# Nanobody loops against an Acinetobacter LysR family regulator

The target is a LysR family transcriptional regulator from Acinetobacter.

Target sequence: MSLTSNELPDWKQLVLNRKEQLGSLQKVADELDYSRTSLSLALRDKYIGSTERLVKKVLAVLGKIECPYLKHEISSIDCQKYKERDAPTQNPAEMRHWRACQSCSIGCGQIKKKE

Starting nanobody, numbered sequentially along the chain: QVQLVESGGGPVEAGGSLRLSCAASGRTDLIFSWAWFRQAPGKEREFLSVLYPVFGMTSIADSVKGRFTMSRDPAKITVYLQMNGLKPEDTAVYYCAAGRSNVIRRNPGAEKYDDWGQGTQVTVSS

Folding the sequences together gives this model.
């Protein structure tokens, strides 16, 4: 097939980088709690159907974010949960966390699945 | 092995603008993040900007925020640093770096990067 794209999709870069770190695609699939066969097919553009769920999972699990408030790495899912929750006005410690997230310059990332 | 080539440096008058380019080749499939650093003589490398294509996220150092902007052209496997309002203290060698780590950081240190370009000199005259 003619290759008109000059770049791998972003989620594929995450999977390939993780495969290099773990040593096999099976280990990446295990970490994602996902079928190795489906992951392999999606990487090769042979998967029939939407890859939206897989891409979302890859970004959430493999795309770690160093949270400047918590001072450790969290998943993008947890980051978005902290940022998007209602203000926890009855818990001063959680309110400080919530305020930090509203002004966070790095953010939690965006999954670009919309047409 | 990722190879990075910077271009676009040179002399510029104070208040002027430059756009630096960094083109990548080789195992570009492993690039998770792109960063710009600079190093003035006798000083340590200073973080300027990082871009994470996967999340469409960019972070700019406070010292240059509002003057410098980082962008990417995915079709050319190239990132840019647009530098406006240049000052003599911006005089330095500017370096492009590529990272393989899957961790997103607001202000990553130079030690997080294994692949570096040769640098391009920017000289701002008063």
């Amino acid at each position: 097939m003619s290759l008109t794209s000059n770049e791998l999709p972003d989620w594929k870069q995450l999977v390939l980088n993780r495969k290099e770190q773990l040593g096999s695609l099976q280990k990446v699939a295990d970490e994602l709690d996902y079928s190795r066969t489906s992951l392999s097919l999606a990487l090769r553009d042979k998967y029939i159907g939407s890859t939206e769920r897989l891409v979302k999972k890859v970004l959430a699990v493999l795309g770690k974010i160093e949270c400047p408030y918590l001072k450790h790495e969290i998943s993008s899912i947890d980051c978005q949960k902290y940022k998007e929750r209602d203000a926890p006005t009855q818990n001063p410690a959680e309110m400080r966390h919530w305020r930090a997230c509203q002004s966070c310059s790095i953010g939690c990332g965006q999954i670009k699945k919309k047409e | 092995q990722v190879q990075l080539v910077e271009s676009g440096g040179g002399p510029v008058e104070a208040g002027g603008s430059l756009r630096l380019s960094c083109a990548a080749s080789g195992r570009t499939d492993l690039i998770f993040s792109w960063a710009w650093f600079r190093q003035a003589p006798g000083k340590e490398r200073e973080f300027l900007s990082v871009l994470y294509p996967v999340f469409g996220m960019t972070s700019i150092a406070d010292s240059v925020k509002g003057r410098f902007t980082m962008s990417r052209d995915p079709a050319k496997i190239t990132v840019y640093l647009q530098m406006n309002g240049l000052k003599p203290e911006d005089t330095a060698v500017y370096y492009c770096a590529a990272g393989r780590s899957n961790v997103i950081r607001r202000n990553p240190g130079a030690e997080k990067y294994d692949d570096w370009g040769q640098g391009t000199q920017v000289t701002v005259s008063s």

Every structure and outcome here comes from computation, and none has been measured in an experiment.

## CDR2 and CDR3, near target D10 and K64–E73

Q: In the nanobody's CDR2, P53 grazes target D10, while V54 rests on target D10 and L14. What does P53R+V54T do?

A: Computed binding holds level, so the starting design remains the running best. R53 lies against target Q13, T54 meets D10 and Q13, and binder N102 gains a hydrogen bond to the backbone of target L62. Threonine may be tolerated because it shares valine's branched shape, though the two changes could also offset each other.

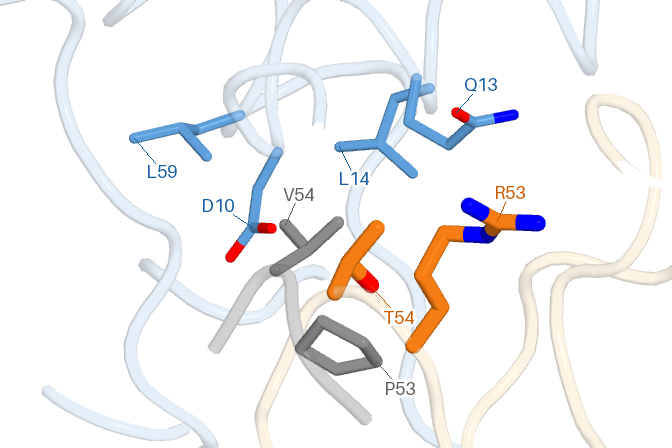
P53R+V54T near target D10, Q13 and L14, with old side chains gray, new ones orange and target residues blue. Here and below, any dashes link polar atoms that lie close in one sampled model; the text counts only contacts that most of the models share.

Q: In CDR3, I104 sits against target I65 and forms backbone-to-backbone hydrogen bonds with K64 and E66. What happens with P53A+I104F, which also replaces the proline near target D10?

A: Computed binding goes down sharply, and the pair is dropped. No reliable bound arrangement emerges. A phenyl ring might crowd the backbone pairing, but this trial alone cannot separate the two changes.

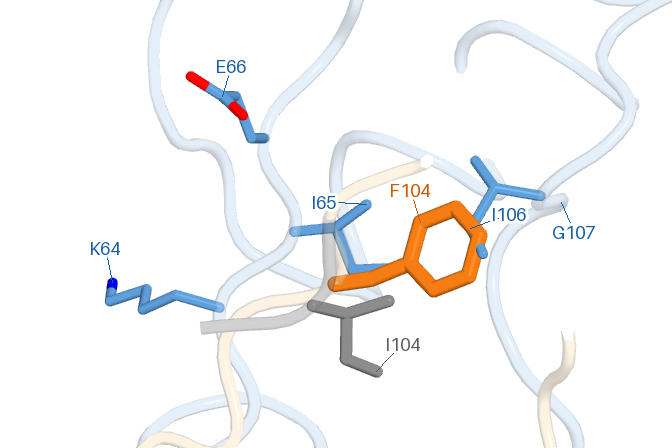
I104F overlaid on the earlier pose, beside target K64, I65 and E66.

Q: Binder V103, also in CDR3, leans on the acidic target residue E73. How does V103K fare?

A: It is predicted to weaken binding greatly, and valine stays. The nanobody can no longer be placed with confidence. Opposite charges can attract, but a long, flexible lysine probably fits poorly where a compact side chain adjoins paired backbones.

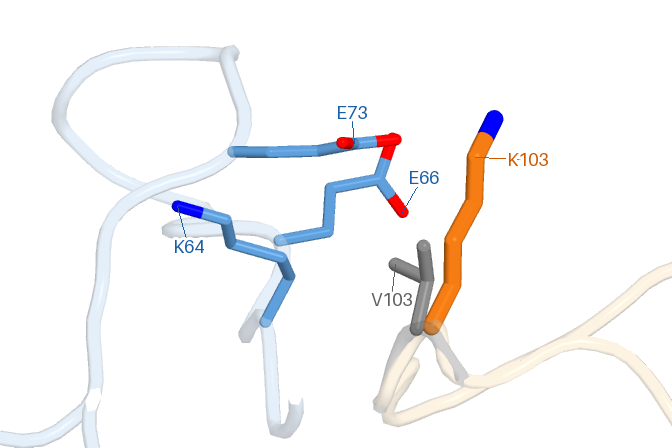
V103K overlaid on the earlier pose, with target K64, E66 and E73.

Q: Back in CDR2, F55 contacts target L59, S76 and G109, and G56 just brushes target K112. What follows from F55I+G56A?

A: A large fall in computed binding follows, and neither change is kept. With the pose uncertain, the cause could be the loss of the broad aromatic ring, of glycine's backbone freedom, or both.

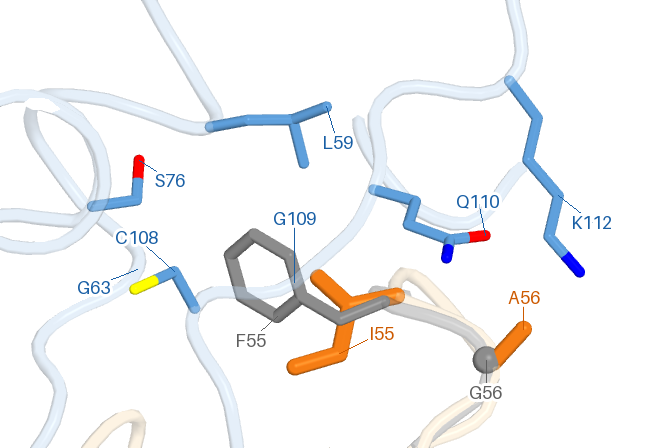
F55I+G56A overlaid on the earlier pose, near target L59, S76, G109 and K112.

Q: Binder P53 has only a glancing contact with target D10. What does P53A do alone?

A: Computed binding goes up, and this becomes the running best. A53 settles against target Q13, perhaps because removing proline's ring lets the loop adjust. It also points to I104F as the likely source of the loss with P53A+I104F.

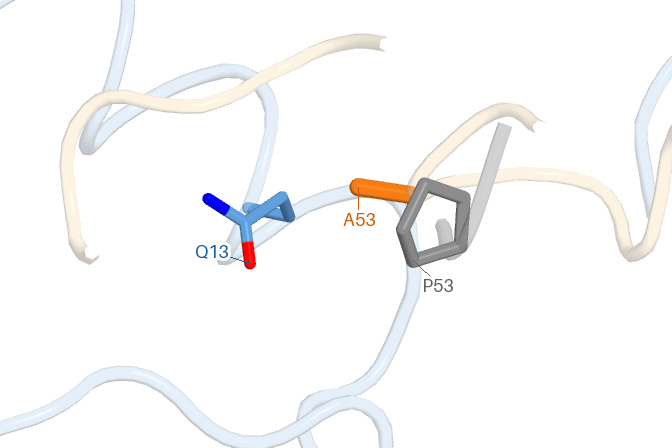
P53A beside target Q13, with the old binder overlaid on the new pose.

Q: Binder V103 now touches both K64 and E73 of the target. What comes of shortening it with V103A?

A: Computed binding drops steeply, so the change is discarded. There is no dependable pose to inspect. Since both a longer and a shorter residue lose, valine's branched shape probably matters here.

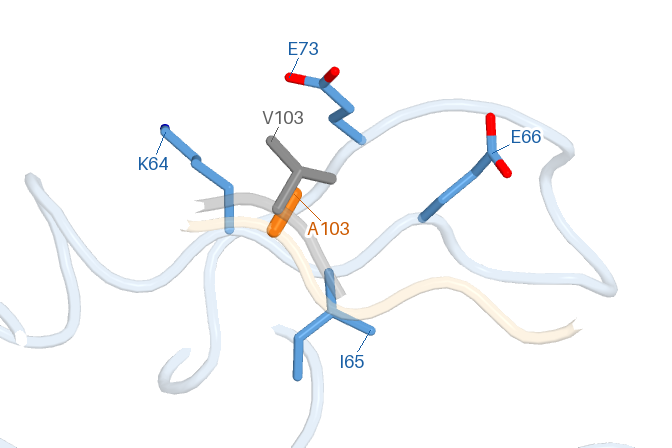
V103A overlaid on the earlier pose, near target K64 and E73.

## CDR1 and CDR3 along the target's L14–Q21 helix

Q: T28 in CDR1 makes no consistent contact with the target. Does T28I alter anything?

A: Predicted binding is essentially unchanged, and the running best keeps threonine. I28 finds no lasting partner either, so its added hydrophobic surface presumably has nothing to cover.

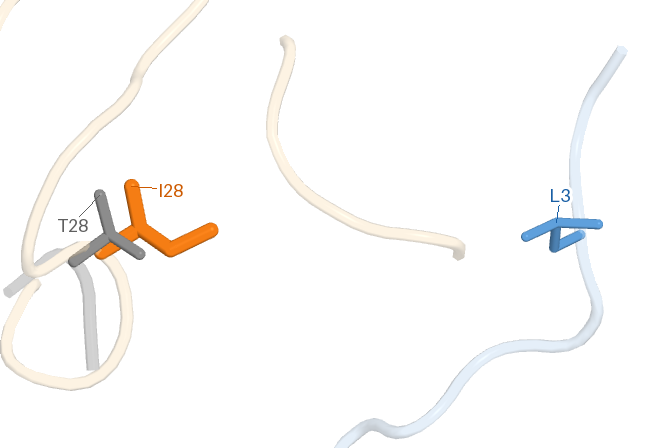
T28I, shown with target L3.

Q: N102 in CDR3 only skims target N17, R18, Q21, L62 and K64. What is the effect of N102M?

A: It is predicted to strengthen binding greatly, and joins P53A in the running best. M102 nestles against target L14, N17, R18 and Q21. Elsewhere, the backbone of binder I31 gains a hydrogen bond to target N17, and binder F55 reaches target I111. Methionine's flexible, nonpolar chain likely fills space that asparagine leaves open, covering leucine and the carbon portions of the polar side chains.

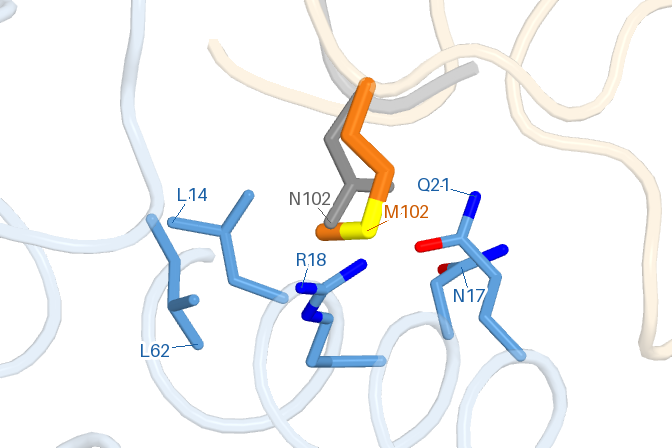
N102M among target L14, N17, R18, Q21 and L62.

Q: Nearby in CDR3, R100 hydrogen-bonds to target Q21 through its backbone. How does R100T turn out?

A: Computed binding goes far down, and arginine is retained. No trustworthy pose results, and the contacts do not explain the loss, since threonine has the same backbone groups. One possibility is that branching close to the backbone reshapes the loop.

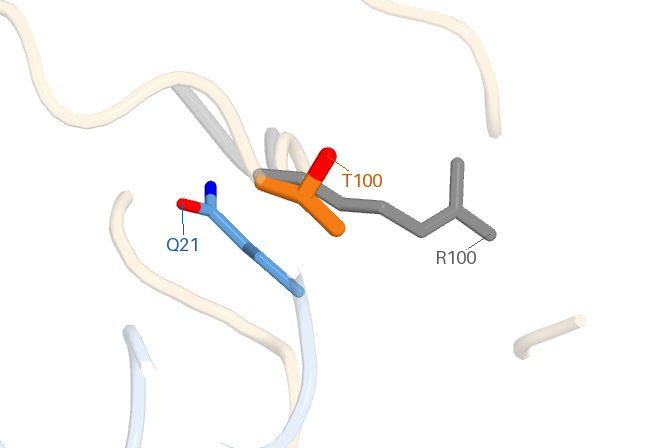
R100T overlaid on the earlier pose, beside target Q21.

## The target's K64–E66 strand and the surface around D10

Q: Binder I104 pairs its backbone with target K64 and E66 while resting on I65. What happens with I104N, similar in size but polar?

A: The change is predicted to weaken binding severely and is set aside. The bound position becomes uncertain. Together with I104F, this suggests that the pairing needs a side chain both hydrophobic and suitably shaped. Isoleucine also favors the extended backbone of a strand.

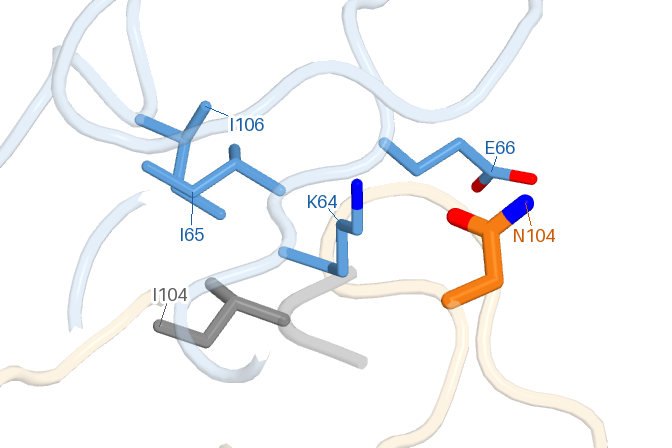
I104N overlaid on the earlier pose, with target K64, I65, E66 and I106.

Q: In CDR2, V54 now lies across target D10, Q13 and L14. Where does V54S take the design?

A: Computed binding falls a long way, so valine remains. No convincing complex is predicted. Serine lacks the branch that valine and threonine share, and may leave too little surface against the helix.

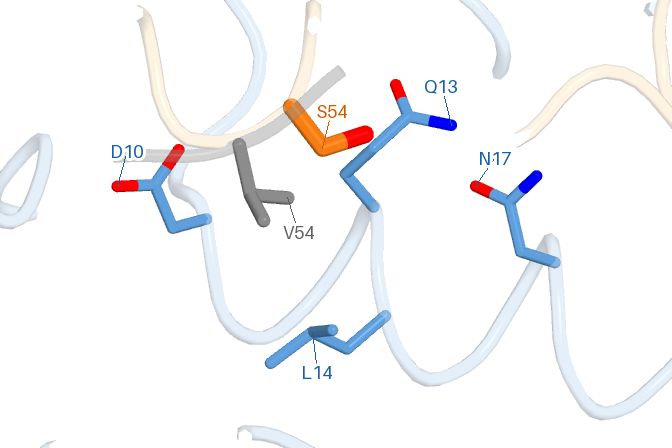
V54S overlaid on the earlier pose, facing target D10, Q13 and L14.

Q: Binder F55 now touches target D10, L59, G63, S76, G109 and I111, and its backbone bonds to D10 and Q110. Binder I104 still lies along target K64–E66. What about F55R+I104V?

A: Together they are predicted to weaken binding heavily, and the running best stands. The pose is again unresolved. Arginine may put a charge where a nonpolar ring fits, and valine may cover target I65 less well, but neither change is tested alone.

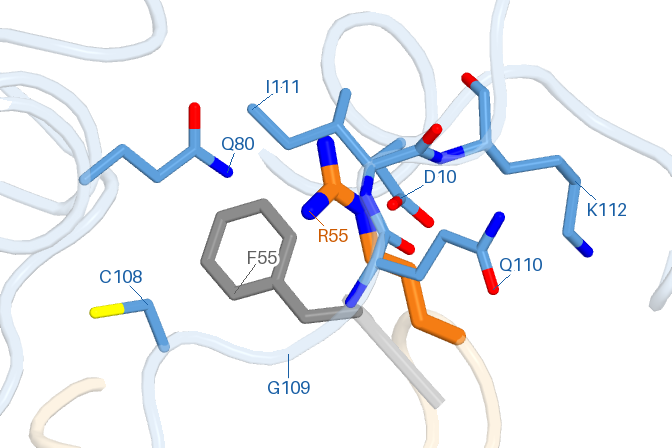
F55R overlaid on the earlier pose, near target D10, G109, Q110 and I111.

Q: Binder V103 rests on target E73, just before the paired stretch of CDR3. What does V103P bring?

A: It brings a steep decline in computed binding and is not adopted. No clear docking position remains. Proline restricts the backbone and removes its amide hydrogen, which could distort the neighboring pairing. Like lysine and alanine, it lacks valine's strand-favoring branch.

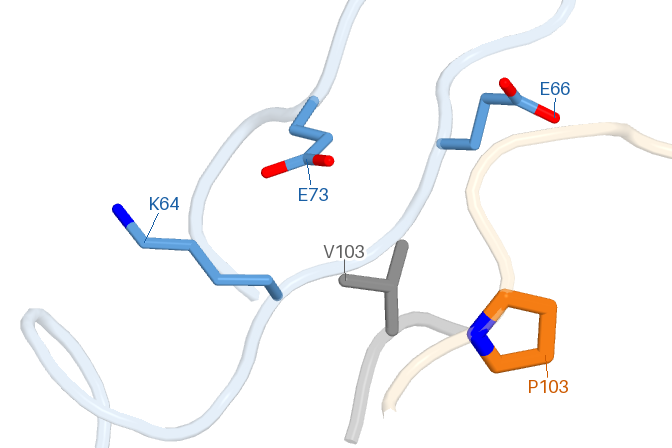
V103P overlaid on the earlier pose, with target K64, E66 and E73.

## CDR1 and CDR2 at target E20 and Q13

Q: D29 in CDR1 sits against target E20, which is also negatively charged, and A53 in CDR2 now only brushes target D10 and Q13. What is the result of D29S+A53L?

A: Computed binding rises, and both changes enter the running best. S29 keeps the contact with E20 and adds a hydrogen bond, while L53 presses on Q13. Binder L30 reaches target Q21. Binder F55 picks up target G107 and C108 but gives up G63, I111 and the backbone bond with Q110. Relief of charge repulsion and fuller packing by leucine are both plausible reasons, and their shares are unknown.

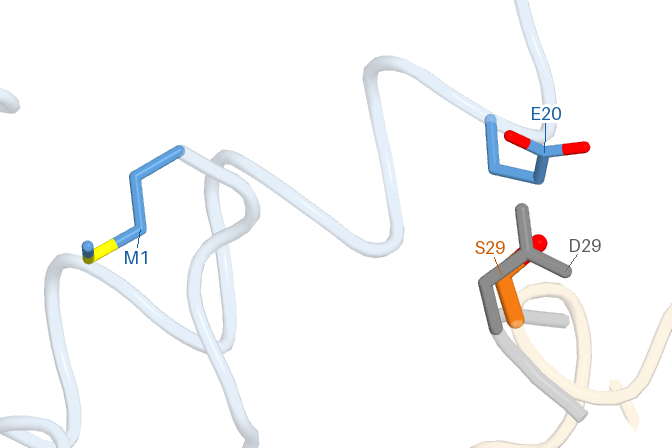
D29S, shown with target M1 and E20.

Q: Binder S29 touches target E20 and hydrogen-bonds to it. What happens when S29A removes the hydroxyl?

A: Computed binding stays about where it is, and serine is carried forward. A29 still touches E20, and its backbone bonds to target N17. Binder R27 gains a hydrogen bond to E20's backbone, and binder V103 meets target I65. The hydroxyl seems dispensable, either because a small, uncharged residue is enough or because the new contacts compensate.

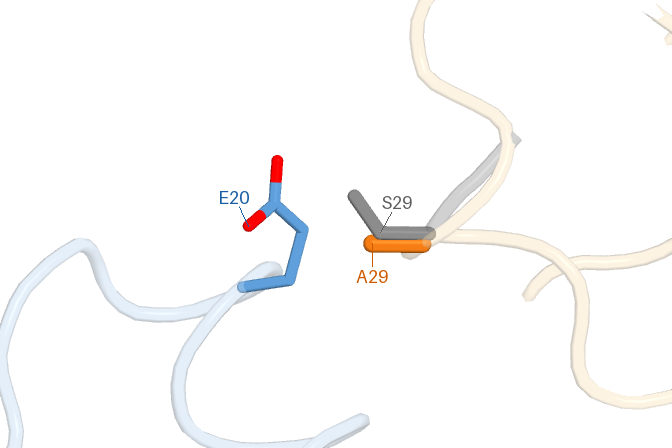
S29A beside target E20.

Q: Binder V54 still contacts target D10, Q13 and L14. How does the longer side chain of V54M fare?

A: Computed binding goes down by a wide margin, and valine is kept. M54 touches the same residues, but neighboring F55 loses target L59, S76 and G107. Binder V103 gains contact with target I65 and binder R105 a salt bridge to target E73, without making up the difference. Methionine's extra length probably displaces CDR2 and unseats the ring next door.

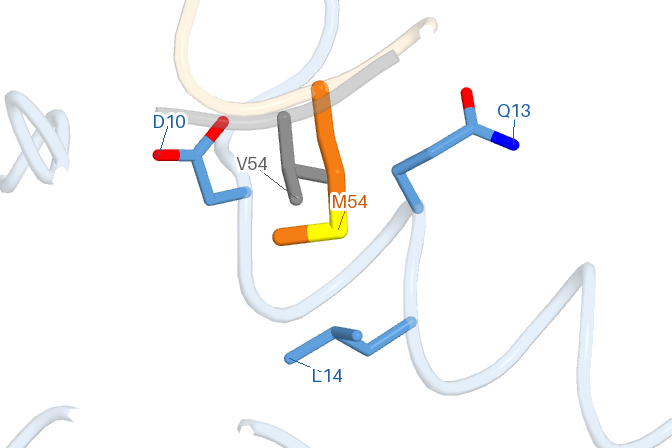
V54M against target D10, Q13 and L14.

## The whole interface

The best design overall carries D29S+P53L+N102M relative to the start. Its computed binding is far stronger, and its interface is predicted with confidence.

Final sequence: QVQLVESGGGPVEAGGSLRLSCAASGRTSLIFSWAWFRQAPGKEREFLSVLYLVFGMTSIADSVKGRFTMSRDPAKITVYLQMNGLKPEDTAVYYCAAGRSMVIRRNPGAEKYDDWGQGTQVTVSS

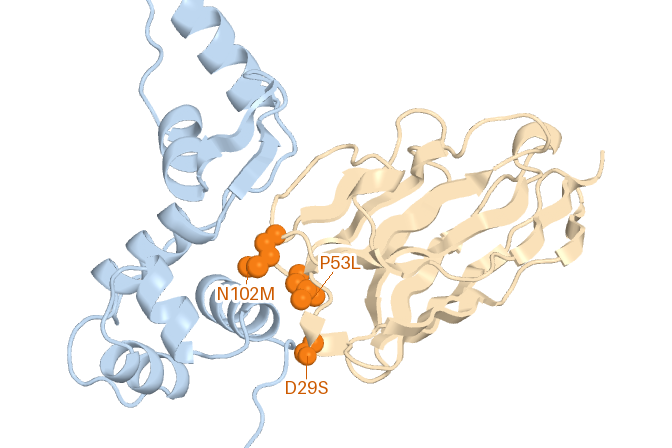
The final complex, with the target pale blue, the binder pale orange and side chains that differ from the start as orange spheres.

Along the target's D10–Q21 helix, the predictions favor nonpolar side chains of fitting size. Methionine at binder position 102 gives the largest isolated gain. Position 54 suits a compact, branched residue, with valine preferred to serine or methionine and threonine tolerated alongside P53R. At 53, alanine is favored over proline, and leucine does well together with D29S. Facing target E20, a small, uncharged residue at 29 appears suitable, near the salt bridge from binder R27.

Elsewhere, the predictions favor keeping binder F55 seated against target L59, S76 and G107–G109, although its replacements are only tried in pairs. At the target's K64–E66 strand, they favor branched, hydrophobic V103 and I104, with binder R105 forming a salt bridge to E66. They also prefer arginine to threonine at binder position 100.

The things to avoid, by these predictions, are lysine, alanine or proline at 103, a polar or probably an aromatic residue at 104, a smaller or longer side chain at 54, and possibly a negative charge beside target E20.